The starting design was a 63-residue helical minibinder set against a DUF3304 domain-containing protein from Aquitalea. All structures and binding effects described here were computed, not observed.

Target: MNYQLYRNMLARLCSALLAGGLLSSCVSLGPGDMGVALTAINYTEDDYDAVGIAMPDDIKTFEAMDRVSAYGGSGTMCCVALPEKWQPGMKIVVLTQAGTKAKTLEEWDKEKIPVIPHQVDVPRYTMPARVWIQIMSPDKVLVTVSNYSPENPNWPGEIKGGPIPSVEYRRKIWLRDYKIMTNDLRVLEQGVKENPEKEKLYSRNIEYLKGKIKLMELKKP

Starting design: MALEENLPDTQKAKLKKVEAIKDPKKKLKALISLRKTHMKRFGSTVAAEILFQELYEEYKKYI

This is the structural model for those sequences.
Amino acid sequence: MNYQLYRNMLARLCSALLAGGLLSSCVSLGPGDMGVALTAINYTEDDYDAVGIAMPDDIKTFEAMDRVSAYGGSGTMCCVALPEKWQPGMKIVVLTQAGTKAKTLEEWDKEKIPVIPHQVDVPRYTMPARVWIQIMSPDKVLVTVSNYSPENPNWPGEIKGGPIPSVEYRRKIWLRDYKIMTNDLRVLEQGVKENPEKEKLYSRNIEYLKGKIKLMELKKP
Amino acid sequence: MALEENLPDTQKAKLKKVEAIKDPKKKLKALISLRKTHMKRFGSTVAAEILFQELYEEYKKYI
Repeated sequence: MNYQLYRNMLARLCSALLAGGLLSSCVSLGPGDMGVALTAINYTEDDYDAVGIAMPDDIKTFEAMDRVSAYGGSGTMCCVALPEKWQPGMKIVVLTQAGTKAKTLEEWDKEKIPVIPHQVDVPRYTMPARVWIQIMSPDKVLVTVSNYSPENPNWPGEIKGGPIPSVEYRRKIWLRDYKIMTNDLRVLEQGVKENPEKEKLYSRNIEYLKGKIKLMELKKP
Repeated sequence: MALEENLPDTQKAKLKKVEAIKDPKKKLKALISLRKTHMKRFGSTVAAEILFQELYEEYKKYI
């Protein structure tokens, strides 16, 4: 084996160990930069298996991420480096990966959901603060830097307030839940018909399902 | 009909594998795991919760 290759491998290993040690440190990511927390907010009807920030040197790999349900928010993610002073043209790379639509293990095995990079402008800030990722559509991702949440009057971002589920989404979820509950009721009632001894075991759940279905029918969005 | 027949086909196949386990403690452990993954993937429904509770009580008898 080539002596120069061996020496280069050792140098790279030492660099990785030093970088690893720096990543486990509890302080800054570098001079003039501050590590800030992130939160993602999903204004769409689509679930996301992952939303987060790309590695600085690999725009296809998550440095930080969380799952985000339709019309929901993530937990706190850590961390992205922001310069102490904002500069015109600042961008970050947000990564999104849509949730699975597979219904079977075979579909899961064949499903390949890409991680999509988004080049996002970082709006002007006076000091580094939490980075809020606002997902407006599969192709529209915005960022706001703020210690306030979108519902706060001091929120500086263009998109104000939290996500509000659309009528179309509420109807979609209603139909899904209605189908599940009506099927469960049918299965339990058939179970009692086939085995009358199960009436005591199932009766409370049958009454629950009948009441819930009736309420859903009255409150169809 | 048996509540098992309401399961998705892949879950019915997994349940048959759990039923084939000879060691009662391993069998119950596999059932608990199957329930957990089922609820994560397909959600918690009334019929599914009843099924897994009935199986749990049945398997526990042999421990």

The binder's third helix laid V46, A47 and I50 against a helical face of the target that includes D184, L188, Y202 and Y208. Binder M1 and N6 rested on target V187 nearby. At a second patch, binder T10 met target L105, and binder R41 met target W108.

## Round 1

T45→R + V46→S: a far worse binder, by prediction. Binder T45 had rested on target I180, and V46 against target N205, Y208 and L209. The variant could not be placed reliably, so crowding by arginine and loss of valine's nonpolar surface were only possible explanations.

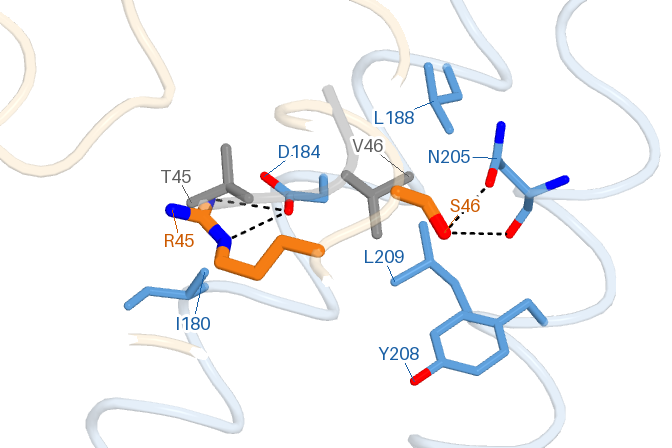
T45→R + V46→S near target I180, D184 and Y208, with old side chains gray, new ones orange and target residues blue. These views use one predicted model apiece and draw its polar contacts as dashes; some don't hold up in repeat predictions, and the text doesn't count them.

## Round 2

For N6→F + R41→S, the computed verdict was a severely impaired binder. The mutations removed a loop asparagine that hydrogen-bonded to target N183 and a second-helix arginine that leaned on target W108. No trustworthy pose emerged to show which mattered.

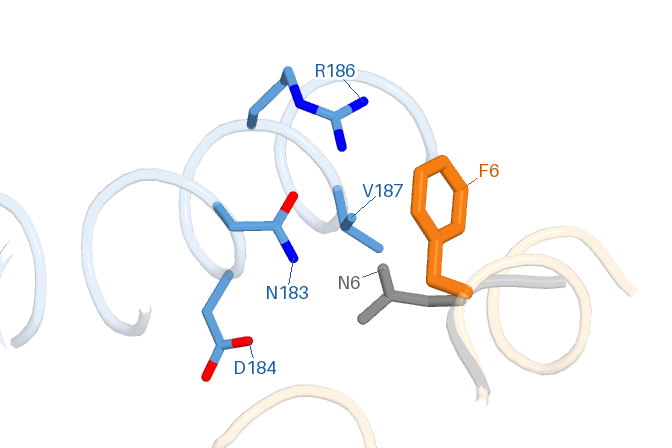
N6→F laid onto the earlier pose, beside target N183 and V187.

## Round 3

It seemed that L3→M + K14→E + I50→S left predicted affinity far lower. Of these binder residues, only I50 had been well engaged, against target L188, Y202 and N205. A small polar serine would plausibly suit that largely nonpolar surface poorly, but the variant had no dependable pose. The start remained the working design.

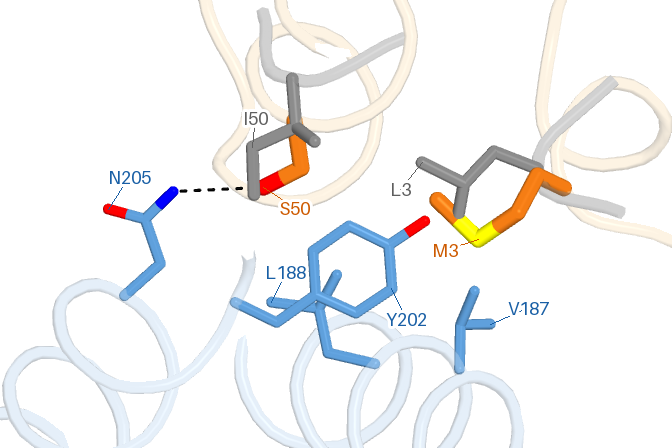
L3→M + I50→S with target V187, L188, Y202 and N205.

## Round 4

N6→A was likely an improvement, according to the modelling, and was carried forward. This binder loop position gave up its hydrogen bond to target N183 and now only grazed N183, D184 and V187. The contacts did not explain the gain, though they showed that a modelled hydrogen bond can be dispensable.

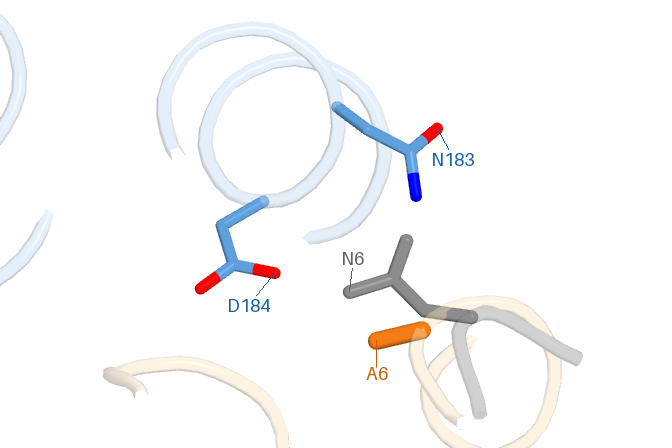
N6→A near target N183 and D184, with the old binder laid onto the new pose.

## Round 5

With T10→E + R41→Y, the binder was predicted to outperform the working design, and both were kept. The old residues had made only glancing contact in the latest pose. Now E10, in the first helix, lay against target T104 and L105, while Y41 met target L105 and W108. Fuller coverage of those nonpolar side chains may have helped.

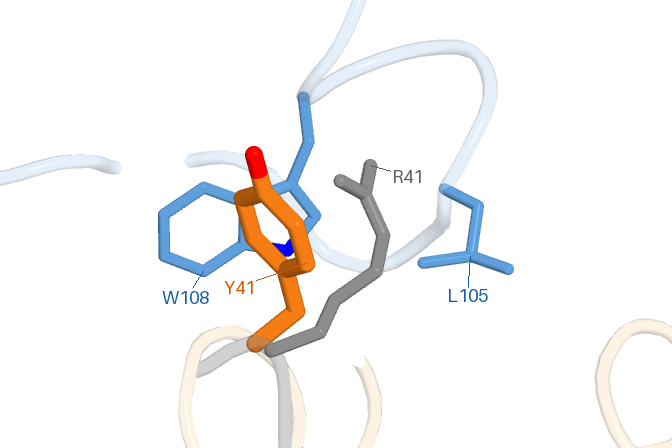
R41→Y beside target L105 and W108, with the old binder laid onto the new pose.

## Round 6

K14→E + K40→R + Y41→R: essentially no change in predicted binding. The pose shifted, and binder position 14 moved from target L105 to T104. Binder R40 formed a salt bridge with target D49 but approached the like-charged R67, while R41 traded target L105 and W108 for hydrogen bonds to the backbone of T100, K101 and A102. Gains and losses may have cancelled, and nothing was kept.

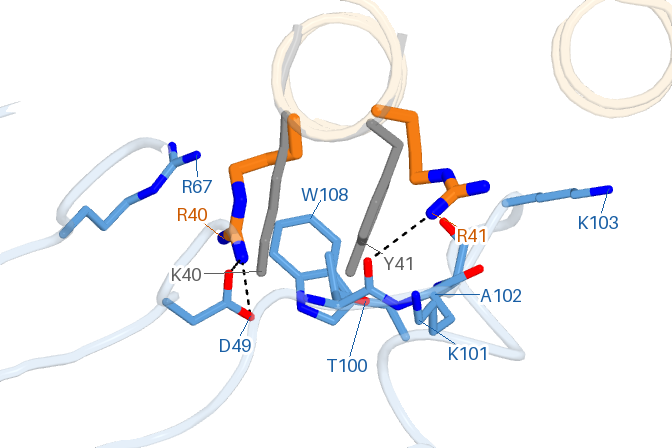
K40→R + Y41→R among target D49, R67, K101 and W108, with the old binder laid onto the new pose.

## Round 7

The Y41→I + V46→I + E54→Y variant was judged greatly impaired in predicted binding. Binder Y41 had covered target L105 and W108, V46 had met target N205 and L209, and E54 had formed a salt bridge with target K198, which tyrosine cannot do. Disturbing both patches may have been too much, but no reliable pose was available to confirm it.

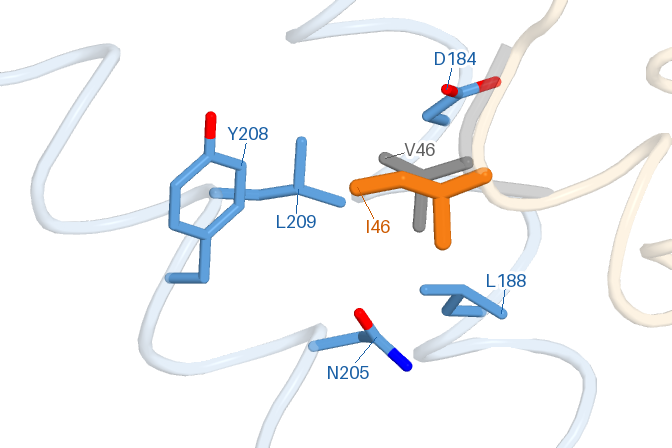
V46→I laid onto the earlier pose, near target D184, N205 and L209.

## Round 8

E10→T + K14→E + T37→L appeared to leave modelled affinity higher, and all three entered the working design. In a shifted pose, binder L37 on the second helix settled against target T104, L105 and W108, a natural setting for leucine that threonine had hardly reached. Binder E14 hydrogen-bonded to the backbone of target L105, where lysine had simply rested against that residue, while T10 lost steady contact. The credit could not be divided.

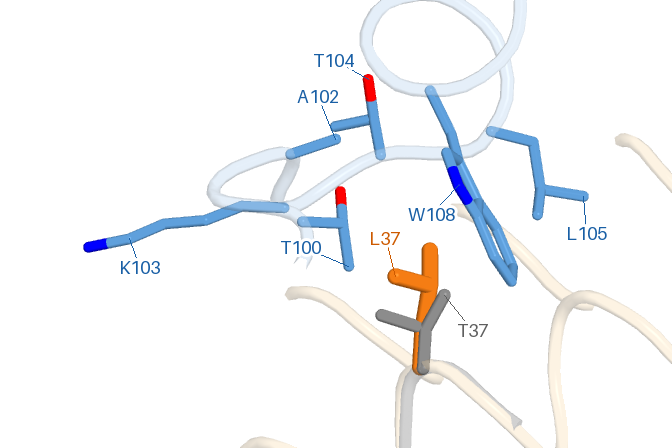
T37→L near target T104, L105 and W108, with the old binder laid onto the new pose.

## Round 9

K40→F + V46→I was a likely setback for computed binding and was dropped. Binder F40 lay against target R67, T100 and W108 but lost lysine's salt bridge to D47 and hydrogen bond to the T100 backbone. Binder I46 kept valine's contacts. The lost charge was a reasonable suspect, although isoleucine's extra bulk could not be excluded.

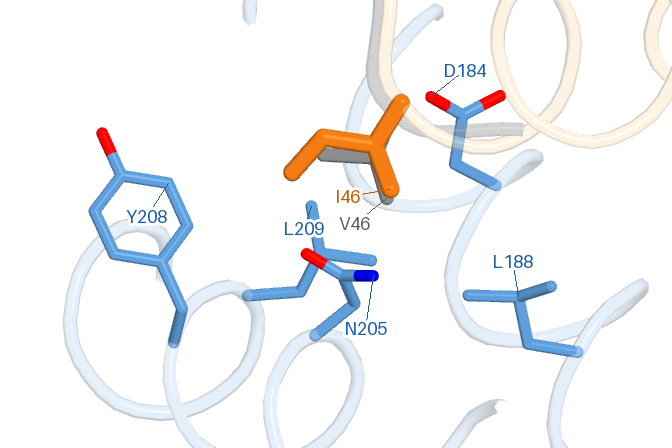
V46→I with target D184, N205, Y208 and L209.

## Round 10

Carrying Y41→R + T45→S, the binder was expected to outperform the working design, and replaced it. Binder R41 kept tyrosine's hydrogen bonds to the backbone of target K101 and A102 and reached T100, despite the nearby positive K103. In the loop before the third helix, S45 exchanged threonine's contact with target I180 for a hydrogen bond to D184. Binder K40 also gained a salt bridge to target D49. Better polar pairing may account for the gain.

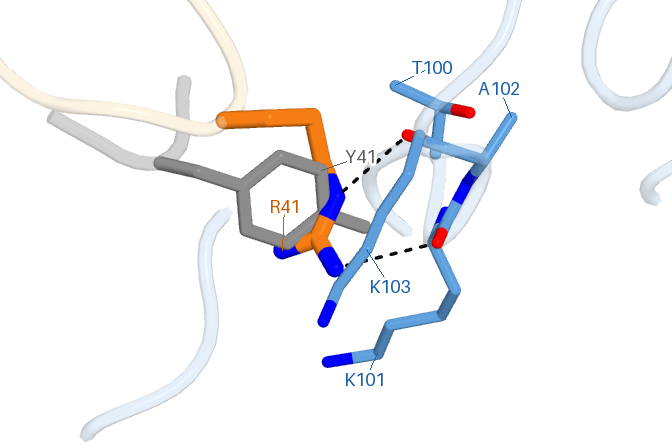
Y41→R beside target T100, K101, A102 and K103.

## Round 11

L3→I: no real change in expected binding. Leucine in this binder loop had touched target Y202, and isoleucine added V187 and L188. The extra nonpolar contact brought no evident benefit, so L3 stayed.

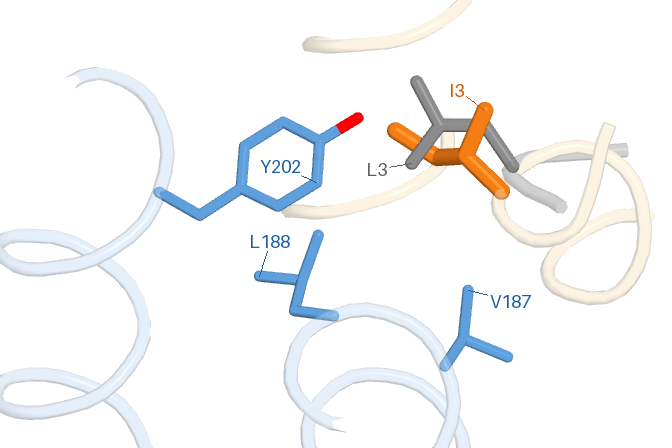
L3→I with target V187, L188 and Y202.

## Round 12

For E14→R + L34→I + L37→T, the predicted verdict was a badly impaired binder. Binder R14 lost the hydrogen bond to the target L105 backbone, I34 lost touch with L105, and T37 retained only W108 from leucine's broad footprint. All three retreated from the same patch, which probably explained the size of the drop.

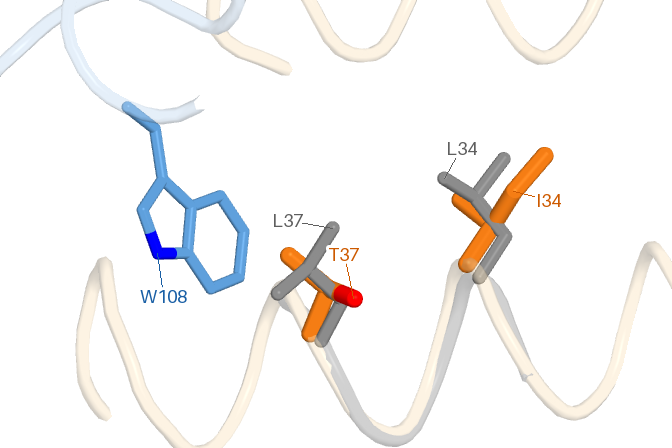
L34→I + L37→T near target W108, with the old binder laid onto the new pose.

## Round 13

It seemed that H38→Y + S44→A left computed affinity about where it was, and neither was kept. Binder position 38, in the second helix, had no lasting target contact with either side chain, and loop position 44 only brushed target I180 before and after. Such peripheral sites presumably had little to offer.

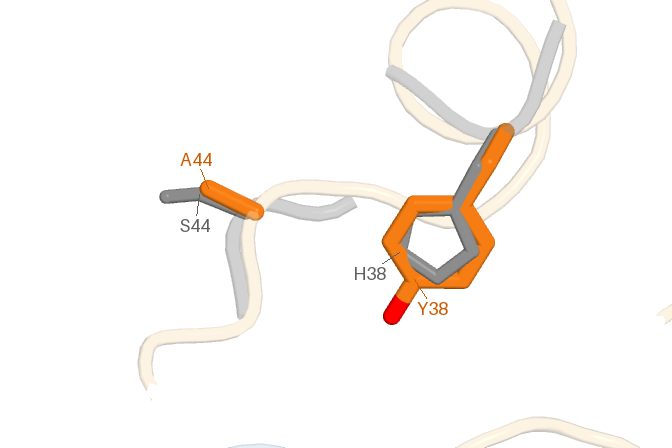
H38→Y + S44→A, with no target residue close enough to be drawn.

## Round 14

E14→K + S33→P + I50→V was likely a large setback, by prediction. Binder K14 lost the hydrogen bond to the target L105 backbone, and the shorter V50 kept target Y202 but lost L188. Proline tends to disrupt helices, which might explain why L34, K36 and L37, near it in the binder's second helix, all shed contacts. The working design stood.

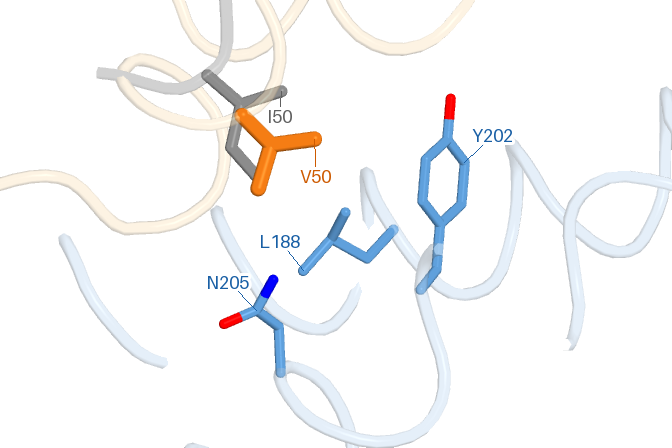
I50→V with target L188, Y202 and N205.

## Round 15

With T10→E + E14→D, the binder outperformed the working design in the predictions, and both were kept. Binder E10 lay along target K103 and T104, where threonine had only skimmed K103. Binder D14 preserved the hydrogen bond to the target L105 backbone and added packing against that residue. L105 sits where a target helix begins, and the exposed backbone amides at such sites often welcome an acidic side chain, so the shorter aspartate may have fitted more snugly. Neither mutation was tested alone.

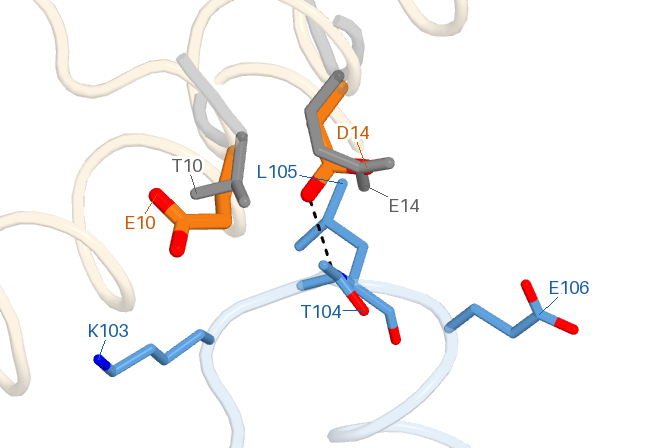
T10→E + E14→D beside target K103, T104, L105 and E106.

## The resulting design

Round 15 gave the best design overall: MALEEALPDEQKADLKKVEAIKDPKKKLKALISLRKLHMKRFGSSVAAEILFQELYEEYKKYI

It differed from the start by N6→A + T10→E + K14→D + T37→L + T45→S. It was predicted to bind far better, and its interface was modelled with confidence.

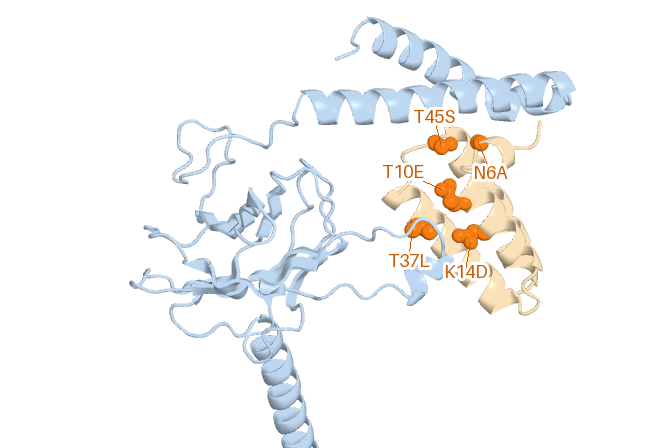
The whole final complex, with the target pale blue, the binder pale orange and side chains that differ from the start as orange spheres.

## What this target wants

The predictions favored a binder that held both patches. Around target L105 and W108, they favored leucines at binder positions 34 and 37 and an acidic residue at 14 to meet the target backbone, although E14 did not guarantee a gain. Binder K40 supplied a positive charge for target D49, and R41 supplied hydrogen bonds to the target's K101 and A102 backbone. Tyrosine also served at 41, and both glutamate and threonine at 10 appeared in improved variants.

On the helical face, the favored binder had S45 and the V46 backbone bonding to target D184, the V46 side chain against target Y208, and a nonpolar I50 large enough to span target L188 and Y202. Alanine at binder position 6 was the only gain traced to a single mutation.

The predictions argued against shrinking binder residue 37 or 50, returning a positive charge to 14, replacing V46, removing the charge at 40, or putting proline in the second helix. Each of those warnings came from combined mutations, so none established a single cause.